Student: An arginine stands out among the valines and leucines on a helical face of our target, the DUF4439 domain-containing protein. What does that surface ask of a 64-residue minibinder?

Target sequence: MTPREALQDALAAEHAALWVHGLLGAQTSRTTDPALAGLLDEAYAAHRERRDRLTELLVADGAEPVAALAAYDVPGDLGTAAGIERAALDLERGCAAVWATVVESTVGERRRLAVAVLTETAVRELDFRGTPEMFPGSSSTRTAEGPGQEP

Starting binder: MWEVLKAMVKMNILMQIYERIVIKGKELSEEDKEELKEELEERMKDVGEELKEAIKEYEKELKQ

This is the structural model for those sequences.
Amino acid sequence: MTPREALQDALAAEHAALWVHGLLGAQTSRTTDPALAGLLDEAYAAHRERRDRLTELLVADGAEPVAALAAYDVPGDLGTAAGIERAALDLERGCAAVWATVVESTVGERRRLAVAVLTETAVRELDFRGTPEMFPGSSSTRTAEGPGQEP
Amino acid sequence: MWEVLKAMVKMNILMQIYERIVIKGKELSEEDKEELKEELEERMKDVGEELKEAIKEYEKELKQ
Repeated sequence: MTPREALQDALAAEHAALWVHGLLGAQTSRTTDPALAGLLDEAYAAHRERRDRLTELLVADGAEPVAALAAYDVPGDLGTAAGIERAALDLERGCAAVWATVVESTVGERRRLAVAVLTETAVRELDFRGTPEMFPGSSSTRTAEGPGQEP
Repeated sequence: MWEVLKAMVKMNILMQIYERIVIKGKELSEEDKEELKEELEERMKDVGEELKEAIKEYEKELKQ
């Protein structure tokens, strides 16, 4: 995969992440679930920064940044805190897979960004699981790509 | 205790990147491998300090 293709895939994933976290935040009661609401706010801000950074890098490379879709599918029961938390976790796992490809496909500044994103994402996955795991990915998850990767 | 686990998760992902790309990455030039190795080692050093601080805070909590 070329560096440009990897950055475009990451941007597509981040467009989906922004849309999904916005929806999850809107579905989360700040009175009943203030900690979850806070985590979703933090995630939204992080994905916004990633989207902006990817756009800058692609424009600097002379590429046309891929556009966001109008809407994205979010599987699960968004009427419960547990369902919202699971949707957020699945989304973060999908983003991690895409950003791992950026690490493999780029060098220099772009790779440094991707390594930072992967470390931040691993912690965010921990936050959304509700129980800590020593080694993310060691649980043998079979999670498909995140919502932004659905065909 | 939560902060200790967060630091350990960061260390784990950095070690996985190191193994997959620096050690097992056959397509990289030696210069590219060295650059990535230095970047990962710098980040691991920072996370190691974070872990030390988290352990100190946890030890203070146990004495209370």

Tutor: That arginine is the target's Arg111. Every structure and binding effect we discuss comes from computation rather than measurement. Each step is compared with the baseline, the best design so far. Here, residues numbered 100 or above belong to the target, and the others to the binder.

Student: What does V9M do in the binder's first helix?

Tutor: The starting design has no reliable placement on the target, so Val9 has no definite partner. The mutation is predicted to be damaging. Placement stays uncertain with methionine, so contacts cannot say why.

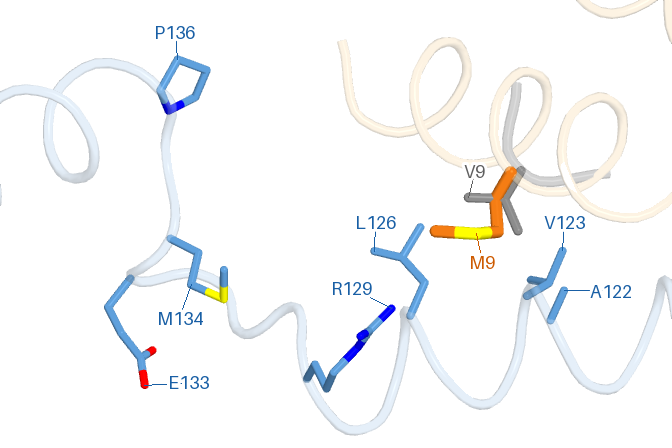
V9M near target Ala122, Val123 and Leu126, with the old side chain gray, the new one orange and target residues blue. Here and below, any dashes link polar atoms that lie close in one sampled model; the text counts only contacts that most of the models share.

Student: What about K6S with V9W?

Tutor: Neither first-helix residue has a contact we can trust. Predicted affinity falls. The variant also lacks a clear position, and the effects of shortening one side chain and enlarging the other cannot be separated.

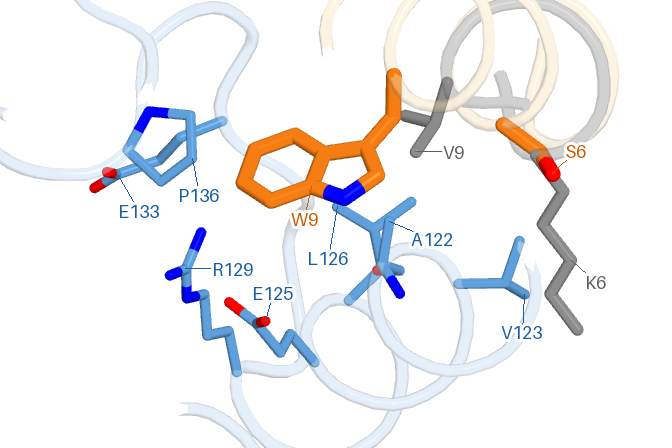
K6S and V9W with target Ala122, Val123 and Leu126.

Student: And L5K with E35L, one in each helix?

Tutor: The partners of Leu5 and Glu35 are unknown in this baseline. The pair is predicted to be damaging. It swaps hydrophobic and charged character at both sites, but no dependable complex emerges to explain the result.

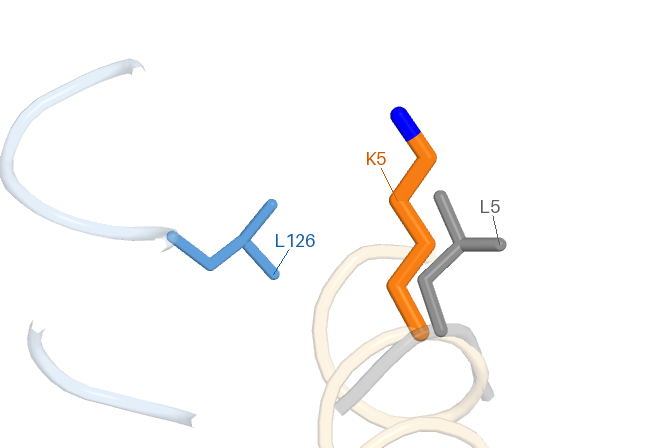
L5K beside target Leu126, with the old binder laid onto the new pose.

Student: How do V9R and D32S fare?

Tutor: Like Val9, Asp32 in the second helix cannot be located against the target. Predicted affinity falls here too. The binder becomes more positive, but its docking remains unresolved and so does the cause.

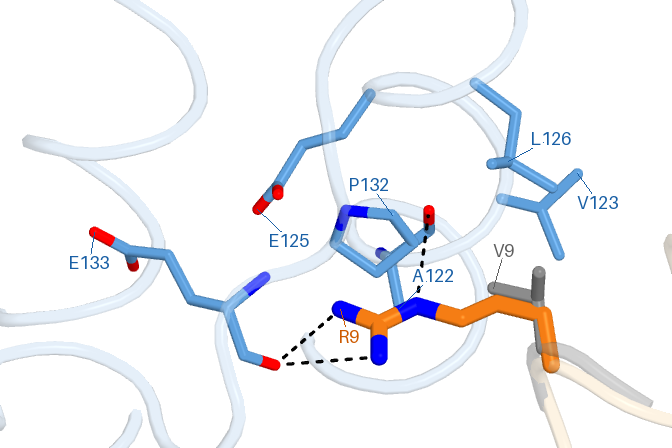
V9R near target Ala122, Glu125 and Leu126, with the old binder superimposed on the new pose.

Student: Suppose two first-helix lysines change, K6R and K10Q?

Tutor: Neither has an assignable partner, and replacing them is predicted to be damaging. Arginine keeps a charge while glutamine removes one, but there is no trustworthy interface in which to interpret that.

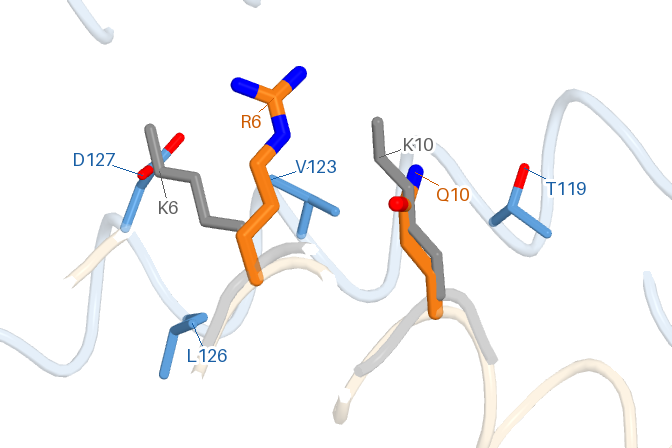
K6R and K10Q with target Thr119, Val123, Leu126 and Asp127.

Student: What happens with K10H and R43Y?

Tutor: We cannot tell what Lys10 or the second helix's Arg43 touches. Predicted affinity falls when rings replace these flexible, charged chains. The binding arrangement is still doubtful, and neither mutation can be blamed individually.

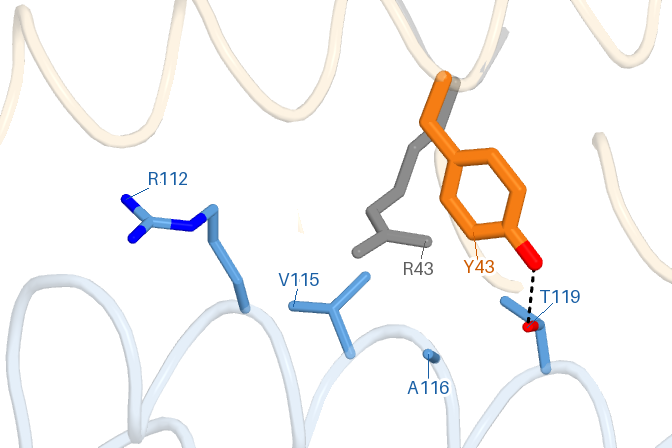
R43Y with target Arg112, Val115, Ala116 and Thr119.

Student: And L14Y together with L40Y?

Tutor: These leucines, one per helix, have no established target contacts. The step is predicted to be damaging, so the starting design remains the baseline. Tyrosine is bulkier and more polar, but the unsettled complex offers no explanation.

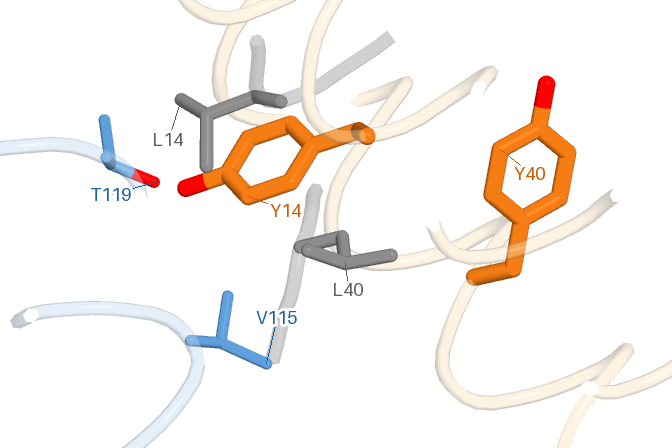
L14Y and L40Y with target Val115 and Thr119.

Student: What about V9T with E27K?

Tutor: Val9 and Glu27, which sits in the binder's loop, begin without definite partners. Predicted affinity rises sharply, and both mutations enter the baseline. The binder now has a credible position: Thr9 rests against target Ala122, while Lys27 lies along Glu104 and forms a salt bridge with it. Reversing the loop charge plausibly turns repulsion into attraction, and threonine stays compact, unlike the earlier replacements at position 9. Since they come together, neither mutation gets sole credit.

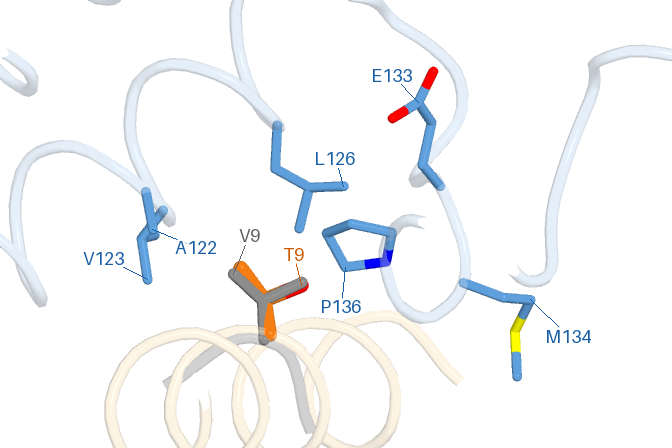
V9T with target Ala122, Val123 and Leu126.

Student: From that baseline, what does L36E do?

Tutor: Leu36, in the second helix, nestles against target Val103 and Arg111. The mutation is predicted to be severely damaging. Glu36 makes a salt bridge with Arg111 and a hydrogen bond to the Gly108 backbone, but the binder shifts. Its Ile17 gains Val115, Ile21 gains Arg111, and Arg20 pairs with Glu104. Meanwhile Ile13 leaves Leu118, and both Ile21 and Lys27 lose their packing against Glu104. The new interactions apparently cannot make up for the leucine's hydrophobic fit.

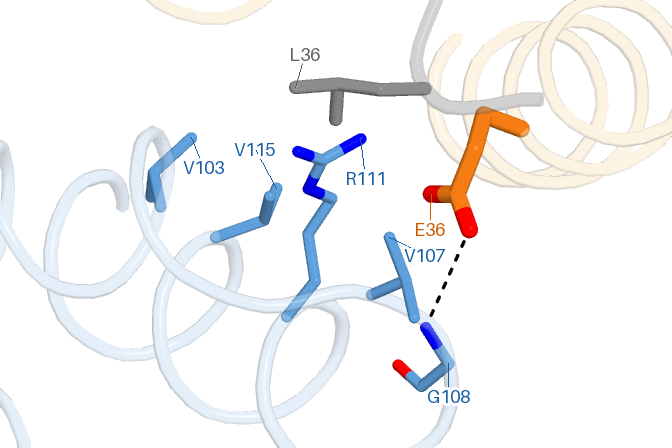
L36E among target Val103, Gly108 and Arg111.

Student: How about L5V?

Tutor: Leu5 reaches from the first helix to target Pro132. With valine, predicted affinity falls. Val5 only grazes Leu126, and although binder Arg43 gains contact with Ala116, Leu36 loses Val103. Valine's shorter reach, or its lower preference for helices, may be responsible.

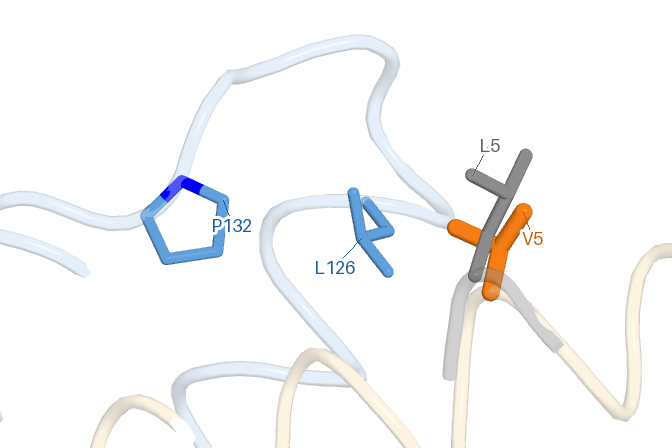
L5V with target Leu126 and Pro132.

Student: And W2R, near the start of that helix?

Tutor: Trp2 lies against target Leu126 and Asp127. Replacing it with arginine is predicted to be damaging. Arg2 holds no lasting target contact, even though Asp127 offers an opposite charge. A ring probably supplies a packing surface that the flexible chain lacks.

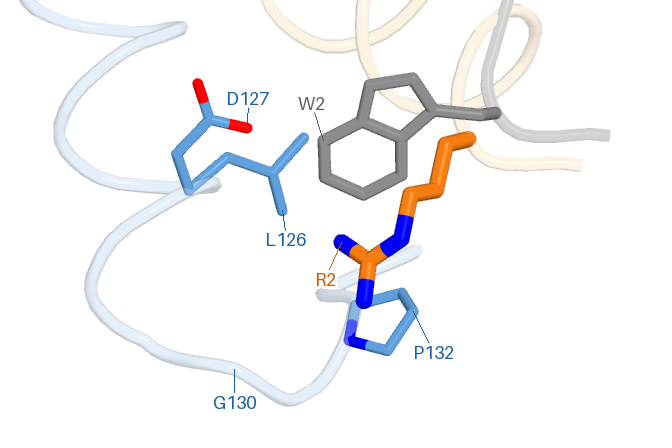
W2R with target Leu126, Asp127 and Pro132.

Student: What does L36W give?

Tutor: It replaces the leucine touching target Val103 and Arg111, and predicted affinity falls steeply. The binder can no longer be placed reliably. Tryptophan may be too bulky for this spot, though no dependable contacts confirm that.

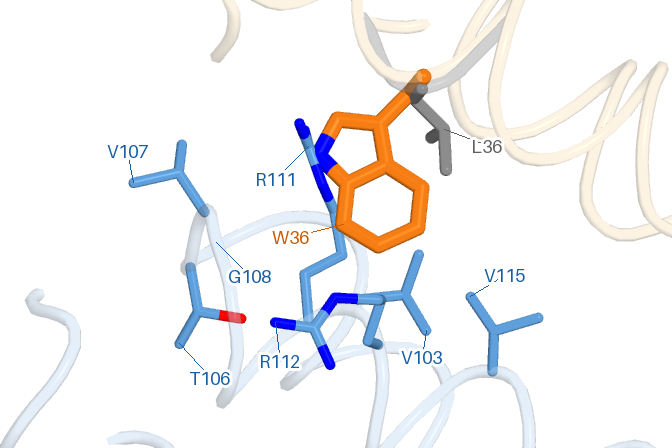
L36W near target Val103, Val107 and Arg111, with the variant laid onto the earlier design's pose.

Student: And L36Y?

Tutor: The same leucine contacts with Val103 and Arg111 are at stake. Tyrosine is also predicted to be highly damaging, and the docking again becomes uncertain. Taken with glutamate and tryptophan, this suggests that the position needs both leucine's moderate size and its nonpolar character.

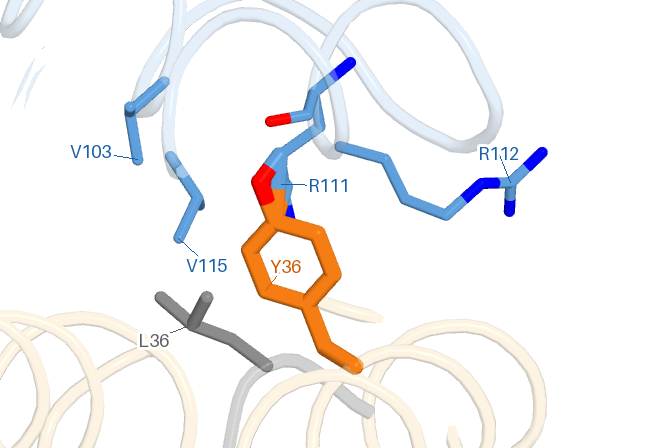
L36Y with target Val103, Arg111 and Val115.

Student: What happens with W2Y?

Tutor: The baseline still has Trp2 against target Leu126 and Asp127. This mutation is predicted to be advantageous and is carried forward. Tyr2 hydrogen-bonds to Asp127, while elsewhere binder Arg20 meets Phe135 and Arg43 meets Ala116. Tyrosine likely suits the site because it keeps the aromatic character that arginine lacks and offers a hydroxyl to the carboxylate.

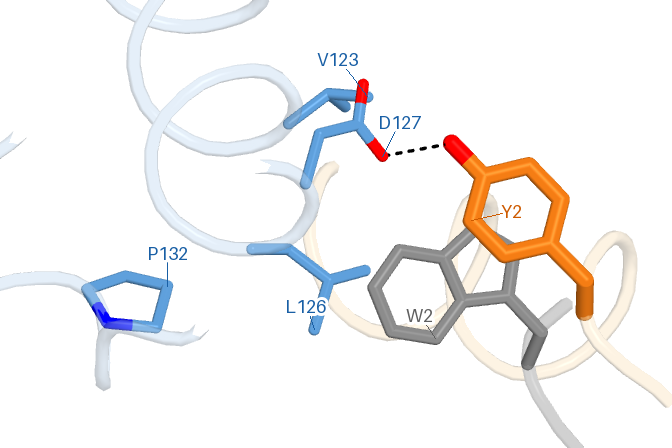
W2Y with target Val123, Leu126 and Asp127.

Student: How does I21F fare?

Tutor: Ile21, late in the first helix, touches target Val103, Glu104 and Phe135. Predicted affinity rises, and Phe21 joins the baseline. Its ring keeps Val103 and Glu104 and contacts Ala100 in place of Phe135. The broader side chain probably covers this patch of target helix more fully, including the nonpolar stem of the glutamate.

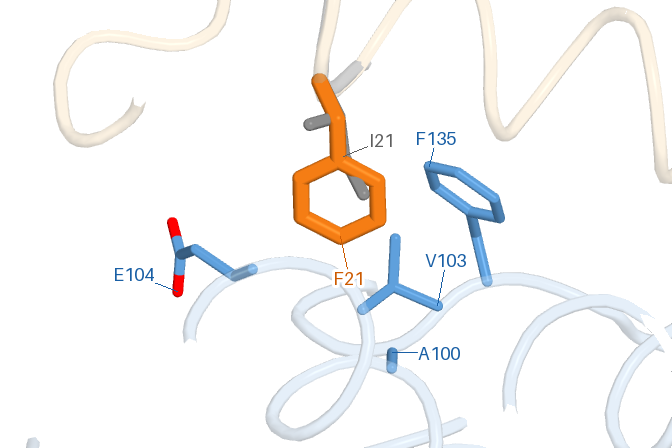
I21F with target Ala100, Val103, Glu104 and Phe135.

Student: What about N12E with R43E?

Tutor: Asn12, in the first helix, has no consistent target partner. Arg43 hydrogen-bonds to the backbone of target Arg112 and lies across Val115 and Ala116. Together the mutations are predicted to be damaging. Glu12 remains unengaged, and Glu43 merely brushes Val115. The binder moves: Leu14 meets Thr119 as Lys10 leaves it, Leu40 reaches Val115, and Glu39 forms a salt bridge with Arg111. Losing arginine's reach and hydrogen-bond donors is a plausible cause, but a contribution from N12E cannot be excluded.

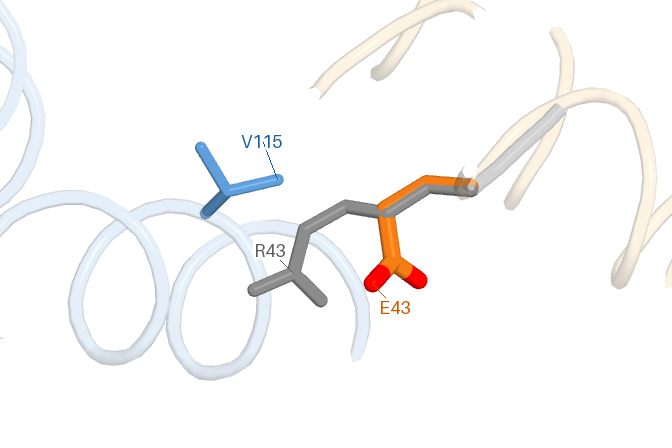
R43E beside target Val115, with the old binder overlaid on the new pose.

Student: And R20K?

Tutor: In the current baseline, Arg20 of the first helix has no persistent target contact. Lysine is predicted to be tolerated, with essentially no change, so the baseline keeps arginine. Lys20 finds no regular partner either, and binder Asp32 loses its contact with Val107. Exchanging one positive side chain for another presumably matters little at such a loosely engaged position.

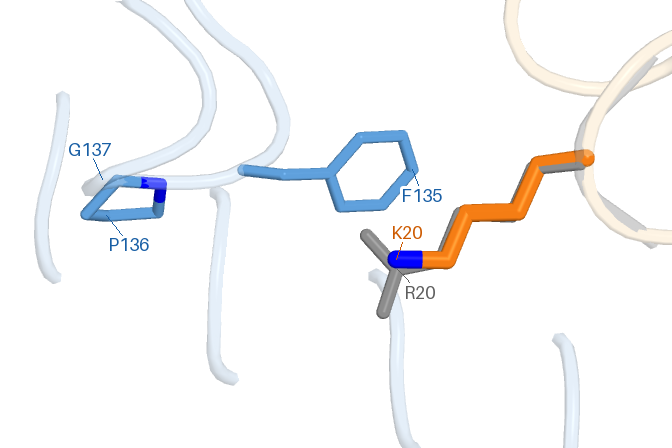
R20K with target Phe135, Pro136 and Gly137.

Student: What does I13M do?

Tutor: Ile13, midway along the first helix, sits against target Leu118, Thr119 and Ala122. Predicted affinity holds about level, and isoleucine stays. Met13 touches the same residues. Binder Leu14 takes over from Lys10 at Thr119, and Asp32 loses Val107. Either hydrophobic side chain seems able to fill this space.

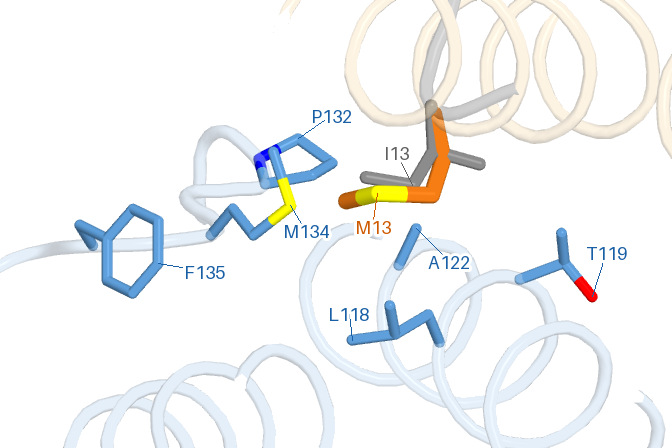
I13M with target Leu118, Thr119 and Ala122.

Student: Which design comes out best overall?

Tutor: The one carrying W2Y, V9T, I21F and E27K. Its predicted affinity is far above that of the start, and its interface is modelled with confidence.

Final binder: MYEVLKAMTKMNILMQIYERFVIKGKKLSEEDKEELKEELEERMKDVGEELKEAIKEYEKELKQ

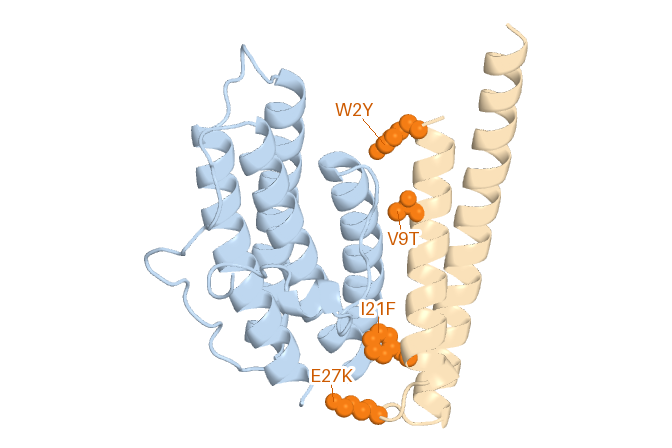
The whole final complex, with the target pale blue, the binder pale orange and side chains that differ from the start as orange spheres.

Student: So what does this target want from a binder?

Tutor: The predictions favor a first helix with an aromatic residue toward each end: Tyr2 against target Leu126 and hydrogen-bonded to Asp127, and Phe21 over Ala100, Val103 and Glu104. Between them, isoleucine or methionine at position 13 covers Leu118, Thr119 and Ala122. Ile17 adds packing at Leu118, and Lys6 and Lys10 at Val123. A compact Thr9 at Ala122 and a positive Lys27 at Glu104 are favored as a pair.

On the second helix, Asp32, Glu35 and Leu36 gather around target Arg111, supplying a backbone hydrogen bond, a salt bridge and hydrophobic packing, respectively. Glu39 rests against Arg112, and the long Arg43 reaches that residue's backbone as well as Val115 and Ala116.

The predictions argue most strongly against glutamate or large aromatics at position 36. They also disfavor arginine at 2, valine at 5 and methionine at 9. Tryptophan or arginine at 9 and glutamate at 43 look unpromising too, though that evidence comes only from paired mutations. On this surface, a new salt bridge is not predicted to help when it comes at the cost of existing packing.